# A nanobody against a bacterial DUF2007 domain-containing protein

The surface covered by this nanobody ran from a strand near the target's N-terminus, across two helices, to the end of the chain shown. It offered exposed backbone along the strand, a patch of leucine, isoleucine and methionine side chains, and a rim of charged residues. All structures and binding outcomes described here were predicted by computer rather than measured.

Target sequence: MDNREVMLIDSIDKAKKDRLEKLLLKNNISYFERSKGDHGFFSKSSNRKYSIYVHIDSLERAKSILEEM

Starting nanobody sequence: QVQLQESGGGLVQAGGSLRLSCAASGRTLFLQVMGWFRQAPGKEREFVATINVNSGSAYYTDSVKGRFTISRDNAKNTVYLQMNSLKPDDTAVYYCAANYVYSGAGPGDENYRYWGQGTQVTVSS

In silico complex, binder last:
């Protein structure tokens, strides 16, 4: 399989996710996110964690973005 | 891009405790993993412990399980290694290591791009 998406980063909160997605879009890198977690039974705040995936051909460019911040 | 500074090493008697610290500075926003390795004179550097700084999940080499605890203070970009029940065999230079690695990173040192200068831990018998 020559064309697949791979995980760039795991288990980040919404603030980091939003920041990273802006950077990926600014650099013309396509991505998708997965999310998991509860909205906390006794809390209004979300406990969701996010993982960001990119195409394998974009992985090294995307890693460079992580290193710049 | 990331600088790591260890502290907390020293001389301690067998059975004693030390807490090592590693402060990360520079471009730390998207660091995912930090960990500890150690190297005794004449031996290969070996993995000790690692923590996913986002999830808090930790992994340890077998010889330190139950004695060492890795933890992180997110506000300070610092990880700690609490070392209890120290043995002379724990004597080594301890190195902090870090990377922007995602899931699937193993304990091998090839998974860590950034390294500190090391801190000496000496456990006397």
């Amino acid at each position: 399989m020559d064309n697949r998406e791979v995980m760039l980063i795991d288990s980040i909160d919404k603030a980091k996710k939003d920041r990273l997605e802006k950077l990926l879009l600014k650099n013309n890198i396509s991505y998708f996110e997965r999310s998991k977690g509860d909205h906390g039974f006794f809390s209004k705040s979300s406990n969701r964690k996010y993982s960001i995936y990119v195409h394998i051909d974009s992985l090294e460019r995307a890693k460079s973005i992580l290193e710049e911040m | 891009q990331v600088q790591l500074q260890e502290s907390g090493g020293g001389l301690v008697q067998a059975g004693g405790s030390l807490r090592l610290s590693c402060a990360a500075s520079g471009r730390t926003l998207f660091l995912q993993v930090m960990g500890w390795f150690r190297q005794a004179p004449g031996k290969e550097r070996e993995f000790v412990a690692t923590i996913n700084v986002n999830s808090g999940s930790a992994y340890y080499t077998d010889s330190v399980k139950g004695r060492f605890t890795i933890s992180r203070d997110n506000a300070k970009n610092t990880v700690y290694l609490q070392m209890n029940s120290l043995k002379p065999d724990d004597t080594a230079v301890y190195y902090c290591a870090a990377n922007y690695v995602y899931s699937g990173a193993g304990p091998g040192d090839e998974n860590y791009r950034y390294w500190g200068q090391g801190t000496q831990v000496t456990v006397s018998s």

Residues are numbered sequentially along each chain, without an antibody numbering scheme. In the starting model, the binder's CDR1 met the target through R27, L29, F30 and Q32. N54 in CDR2 lay by target D10, S11 and K16, while Y100 and R113 in CDR3 reached the helix carrying target L66 and E67. Every change was made in the binder, and each variant was compared with the parent sequence, meaning the best design up to that point.

## F30E+Y100H

This pair of changes was predicted to bind far worse and was discarded. In the parent sequence, binder F30 lay among target I9, K16, L20, L66 and M69, and binder Y100 rested against target L66 and E67. The variant could not be placed reliably on the target. A carboxylate in a largely nonpolar patch and a smaller, more polar ring at position 100 were both plausible liabilities, but their effects could not be separated.

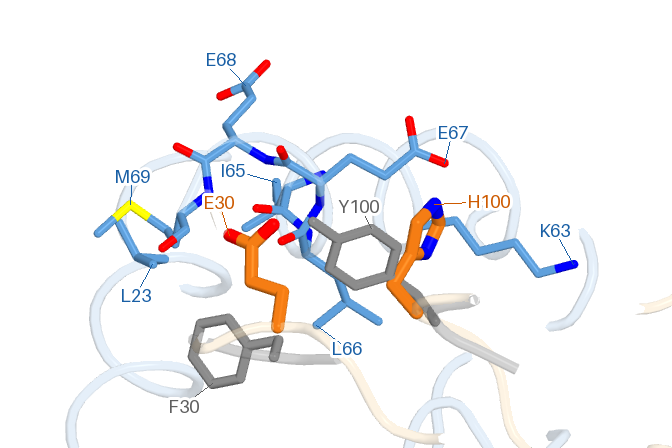
F30E+Y100H laid onto the earlier design's pose near target L23, K63 and I65 to M69, with old side chains gray, new ones orange and target residues blue. Dashes in these pictures mark polar contacts in a single prediction; only those that persist from model to model count as bonds in the text.

## L29F

The calculation favored L29F in CDR1, and it became the parent sequence. The leucine had touched target K16 and M69 and hydrogen-bonded to both through its backbone. Phenylalanine kept all of this and also reached target R19. Neighboring binder F30 gained contact with target L23, while binder N54 lost a hydrogen bond to target K16. A flat ring may have suited the long lysine and arginine side chains and helped seat the loop.

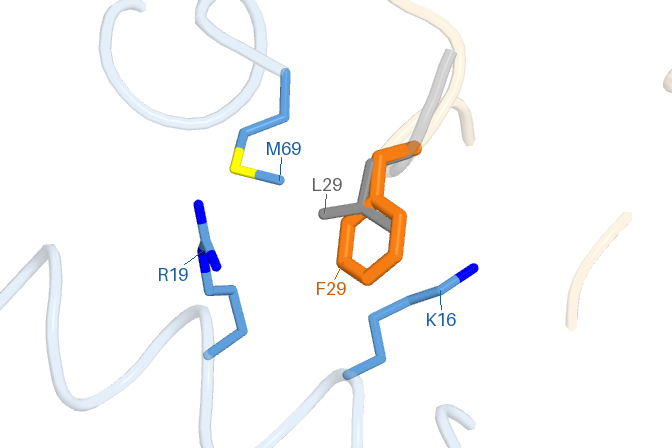
L29F with target K16, R19 and M69.

## Y100D

Y100D was computed to be highly unfavorable and was dropped. The binder's tyrosine had covered target L66 and E67, whereas the aspartate variant yielded no dependable bound structure. The likely costs were the loss of a ring against the leucine and the arrival of a negative charge beside the glutamate.

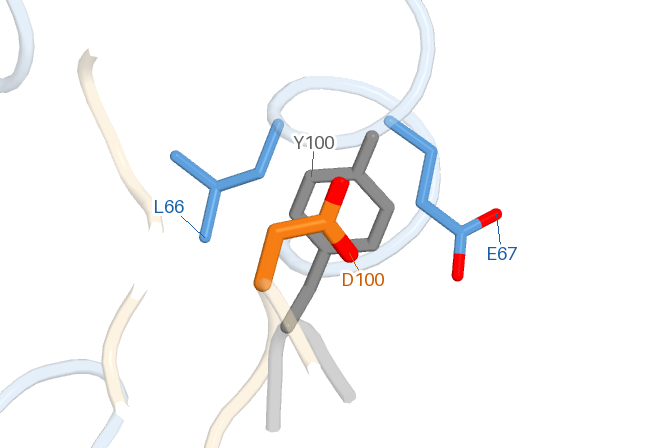
Y100D with target L66 and E67.

## S55D

With S55D in CDR2, the nanobody was predicted to bind worse, so serine stayed. It had only grazed target S11. Aspartate made fuller contact and hydrogen-bonded to that residue, but also brought its charge close to target D10. Repulsion between the carboxylates probably outweighed the new bond.

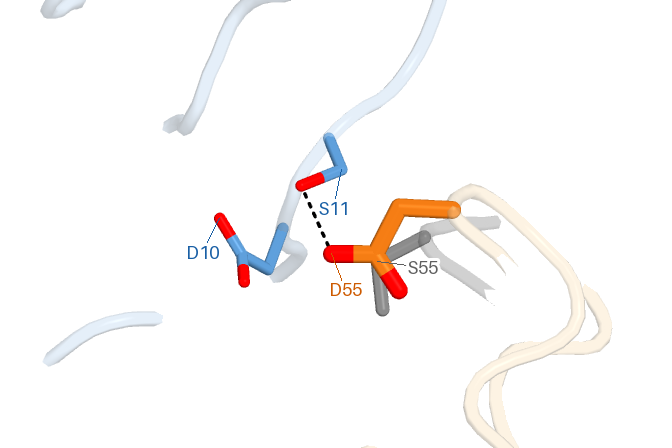
S55D with target D10 and S11.

## Y100W

The calculation strongly disfavored Y100W, which was not kept. The binder tyrosine's contacts with target L66 and E67 gave way to a complex too uncertain to interpret. Since tryptophan is also aromatic, the result suggested that this site depended on tyrosine's particular size, shape or hydroxyl group.

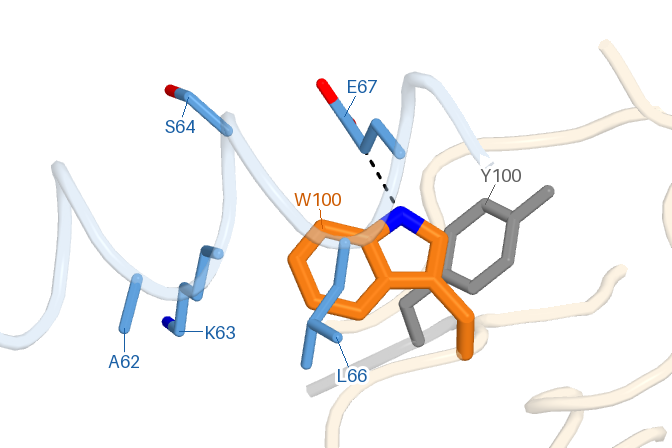
Y100W with target A62, K63, S64, L66 and E67.

## R113K

R113K made essentially no difference to predicted binding, and the parent sequence stood. In that parent's model, the binder's arginine only brushed target E67, while lysine formed a salt bridge with it. Both side chains are positive and flexible, and an ion pair exposed to water often contributes little, which may explain the tie.

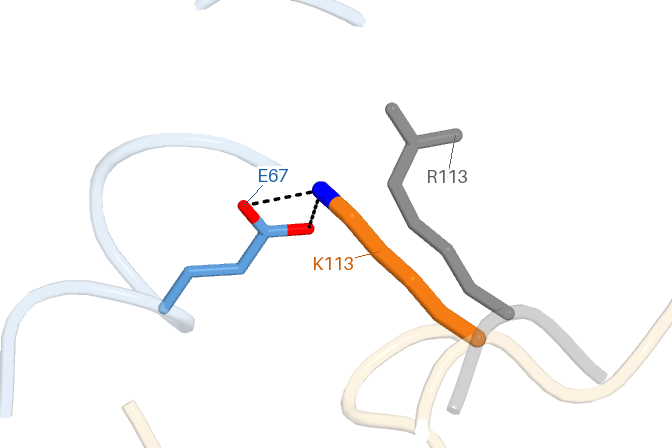
R113K with target E67.

## F30Y

F30Y was computed to be unfavorable and was set aside. Tyrosine retained the binder phenylalanine's contacts with target I9, K16, L20, L66 and M69 and added hydrogen bonds to the backbone of target K16 and L20, but it lost target L23. The hydroxyl may have been costly to bury, or may have kept the ring from settling into this nonpolar patch.

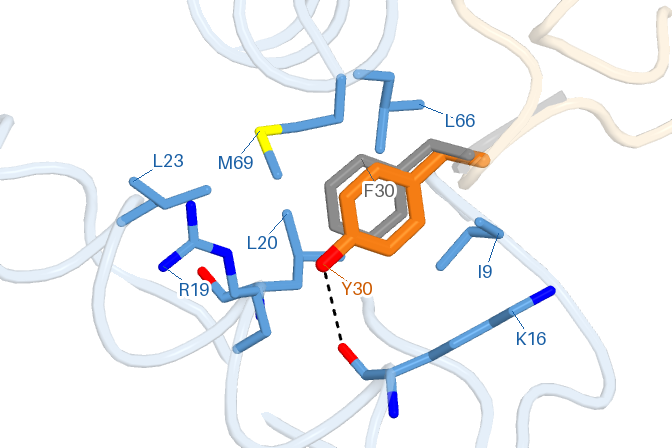
F30Y with target I9, K16, R19, L20, L23, L66 and M69.

## F29I

The F29I variant was predicted to bind much worse and went no further. Binder F29 had lain against target K16, R19 and M69, but with isoleucine the model found no convincing placement. Besides lacking a ring, isoleucine branches next to the backbone, which could have disturbed the main-chain hydrogen bonds this position made to the target.

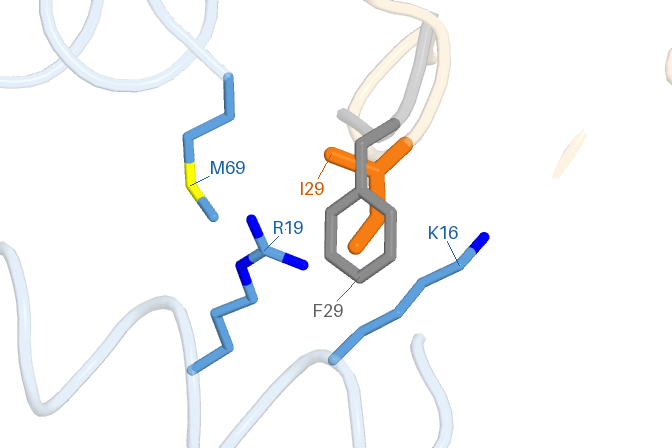
F29I with target K16, R19 and M69.

## F29Y

F29Y was favored by the calculation and was carried forward. Tyrosine touched the same target residues, K16, R19 and M69, and preserved the backbone hydrogen bonds, so the contacts did not explain the gain. Possibly a hydroxyl was more comfortable among these charged side chains than in the greasy patch around binder position 30.

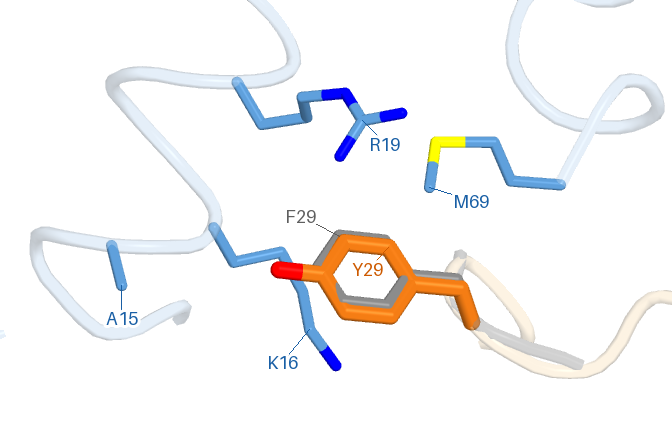
F29Y with target A15, K16, R19 and M69.

## V101W+R113K

Together, these CDR3 changes were computed to be about neutral, and neither was adopted at this point. Binder V101 had touched target K63, and tryptophan extended to target E67 as well. Lysine maintained the arginine's salt bridge to target E67 and also lay against that residue. Binder Y102 gained a backbone hydrogen bond with target L8, and binder Y114 a hydrogen bond to target E67. The added contacts brought no net predicted benefit.

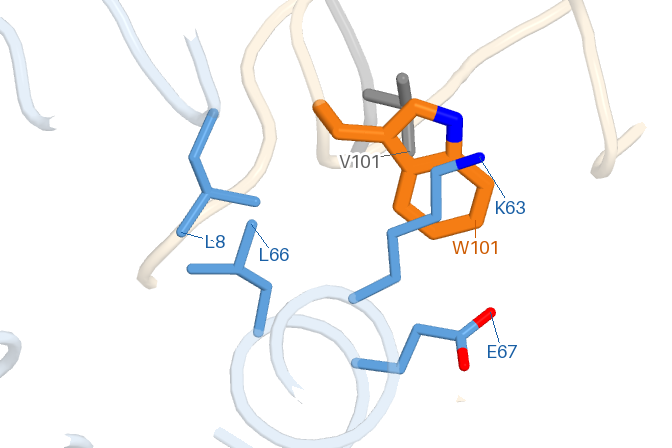
V101W with target L8, K63, L66 and E67.

## Y29W

Y29W was heavily disfavored by the calculation, and tyrosine was retained. Tryptophan preserved the backbone hydrogen bonds and the contacts with target K16 and M69, but no longer reached target R19. Binder F30 also lost target L23. The larger ring system may have fitted poorly and shifted its neighbor.

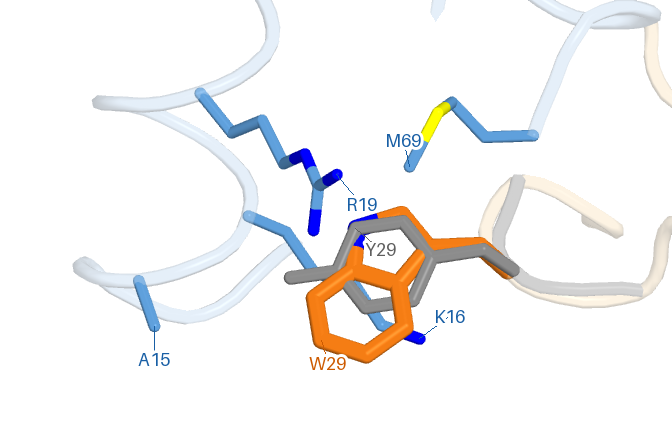
Y29W with target A15, K16, R19 and M69.

## Q32G+V101W

This combination was predicted to bind far worse and was rejected. Binder Q32 in CDR1 had hydrogen-bonded to the backbone of target L8 and D10 and rested on target I9, whereas glycine made no lasting contact. Binder W101 again added target E67 to valine's contact with target K63. Binder N54 regained its bond to target K16, while binder F30 lost touch with that lysine. Losing the glutamine's hold on the strand was the likelier cause, although this pair alone could not establish it.

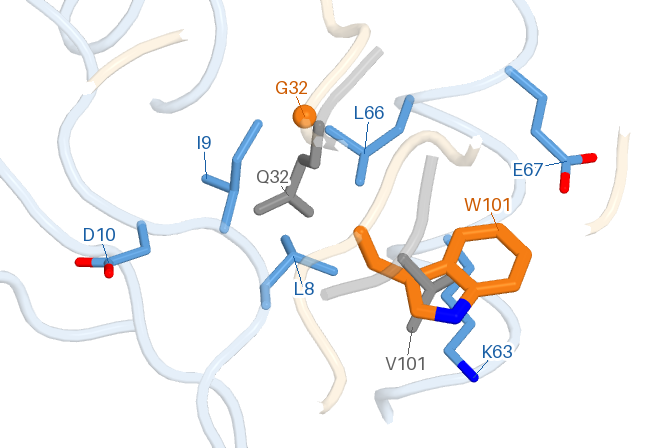
Q32G+V101W with target L8, I9, D10, K63, L66 and E67.

## V101W+G106P

V101W+G106P was computed to be favorable, and both changes entered the parent sequence. Where the binder's valine had met only target K63, tryptophan now also reached target L8 and L59, spanning strand and helix. Binder position 106 had no persistent target contact as either glycine or proline. Proline may have stiffened CDR3 and steered the tryptophan toward the leucines, but neither change was tested alone, so the gain belonged to the pair.

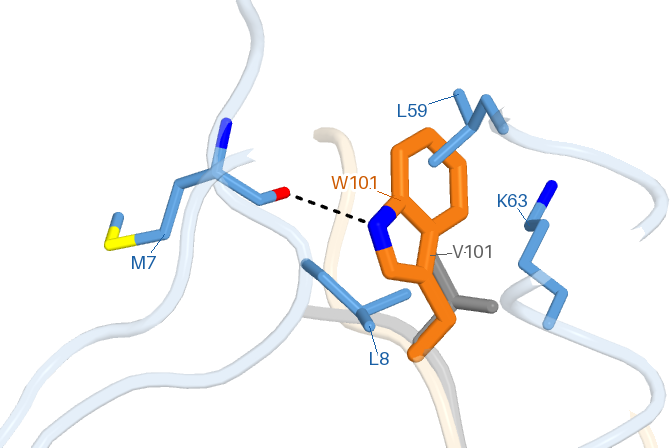
V101W with target M7, L8, L59 and K63.

## R27P+S55P

These two prolines were computed to be very unfavorable and were not kept. Binder P27 touched target E68 and M69 as arginine had, and binder P55, like serine, only skimmed target S11. The differences appeared elsewhere. Binder Q32 lost its hydrogen bond to the backbone of target L8, and binder N54 lost both its bond to the backbone of target D10 and its contact with target S11.

Binder W101 gained target E67, and binder Y102 gained contact with target M7 and a backbone bond with target L8, evidently without compensating. Either proline could have distorted its loop, and removing the arginine's charge near an acidic stretch may also have mattered.

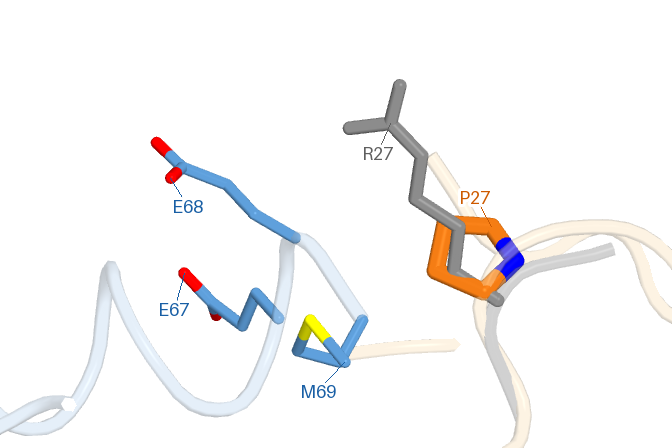
R27P with target E67, E68 and M69.

## Q32G

On its own, Q32G was predicted to bind much worse, and glutamine stayed. The binder lost this side chain's hydrogen bond to the backbone of target L8 and its contact with target I9. Binder W101 also moved from target L8 and L59 to target L66, while binder R27 gained a bond to the backbone of target E68. This single change showed that the glutamine mattered in the model, probably because its amide secured the binder along the strand.

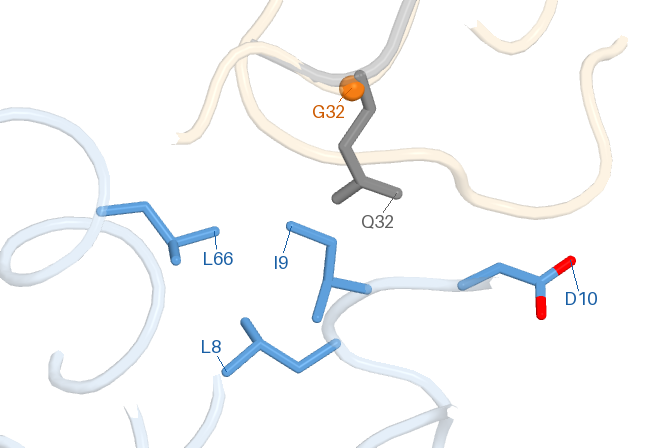
Q32G with target L8, I9, D10 and L66.

## F30P+Y100A

The calculation strongly disfavored F30P+Y100A, leaving the parent sequence unchanged. The variant removed the binder's F30 ring from the patch around target L20, L23 and M69, and its Y100 ring from target L66 and E67. No trustworthy complex emerged. Much nonpolar contact was presumably lost, and proline may have strained CDR1, but the share of each change was unknown.

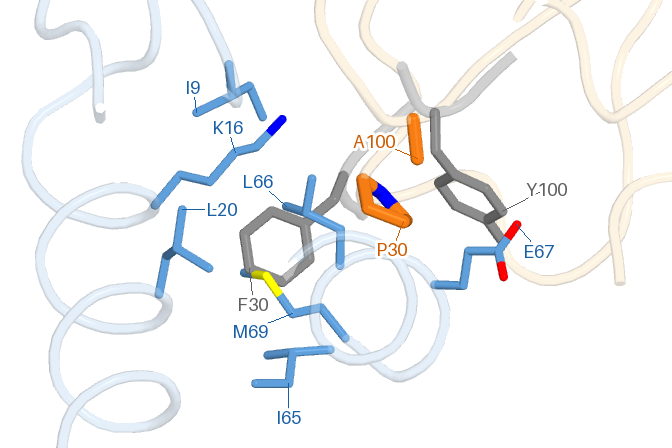
F30P+Y100A with target I9, K16, L20, I65, L66, E67 and M69.

## P107S+R113K

This variant was predicted to bind better, and both changes were carried forward. Binder position 107 stayed largely clear of the target as proline or serine, and binder K113 formed the same salt bridge to target E67 as arginine. These contacts offered no explanation. R113K alone had been neutral in an earlier parent sequence, which hinted that replacing the proline next to binder P106 relaxed the loop, but P107S was never tested separately.

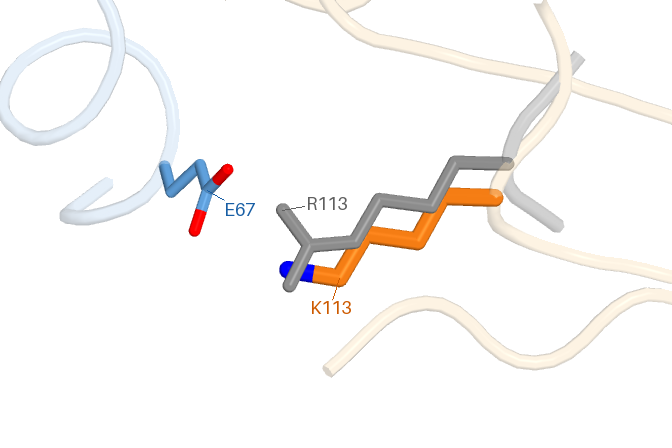
R113K with target E67.

## Y29L

Restoring the original leucine with Y29L was computed to be highly unfavorable, so tyrosine remained. Leucine still touched target K16, R19 and M69 and kept the backbone hydrogen bonds, so reaching R19 was not sufficient. Binder F30 lost target L23, however, and binder N54 traded its bond to the backbone of target D10 for one to target K16. A six-membered ring at position 29 may therefore have acted partly by positioning the surrounding residues.

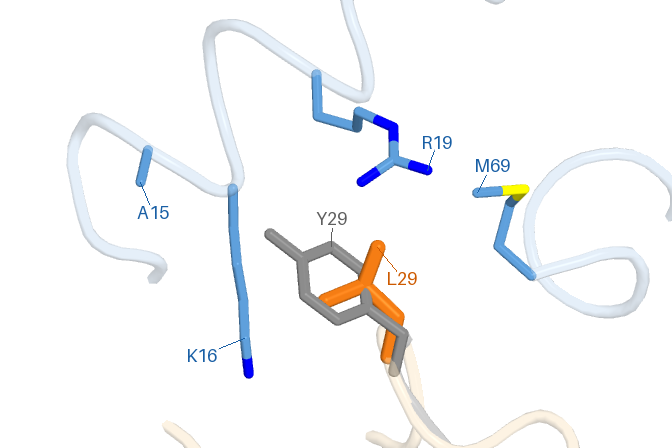
Y29L with target A15, K16, R19 and M69.

## The final design

The best design was the P107S+R113K variant, which differed from the start by L29Y+V101W+G106P+P107S+R113K. It was predicted to bind far better than the starting nanobody, and its interface was modelled with confidence.

Final nanobody sequence: QVQLQESGGGLVQAGGSLRLSCAASGRTYFLQVMGWFRQAPGKEREFVATINVNSGSAYYTDSVKGRFTISRDNAKNTVYLQMNSLKPDDTAVYYCAANYWYSGAPSGDENYKYWGQGTQVTVSS

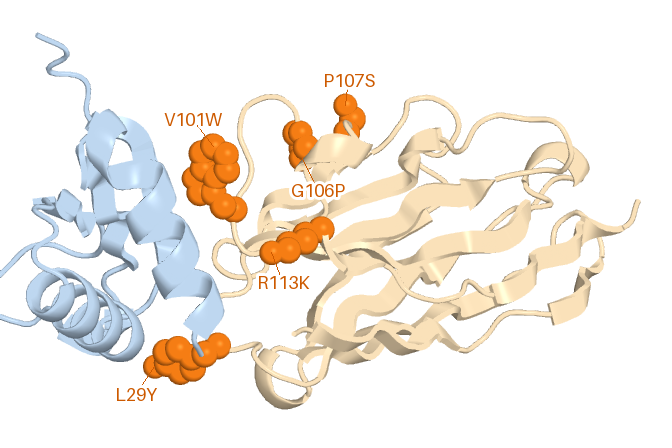
The whole final complex, with the target pale blue, the binder pale orange and the side chains that differ from the start shown as orange spheres.

## What this target wants from a binder

The predictions favored aromatic side chains of specific sizes. At binder position 29, against target K16, R19 and M69, tyrosine did best and phenylalanine next, while leucine, isoleucine and tryptophan were disfavored. At position 30, phenylalanine without a hydroxyl suited the nonpolar patch of target L20, L23, L66 and M69. At position 100, over target L66 and E67, every variant that replaced tyrosine fared far worse in the calculation.

Along the target's strand, the models favored keeping binder Q32, bonded to the backbone of target L8 and D10, with binder N54 also bonded to the D10 backbone. Binder W101, spanning target L8, L59 and K63, was favored only when introduced with P106. Arginine or lysine at binder position 113 could pair with target E67, and the lysine gave a predicted gain only together with S107.

The calculations argued against acidic side chains near target D10 or E67, glycine at binder position 32, and the pair of prolines at binder positions 27 and 55. Extra hydrogen bonds did not reliably improve predicted binding. The favored designs kept well-fitted rings against the target's helices and preserved the binder's hold on its strand.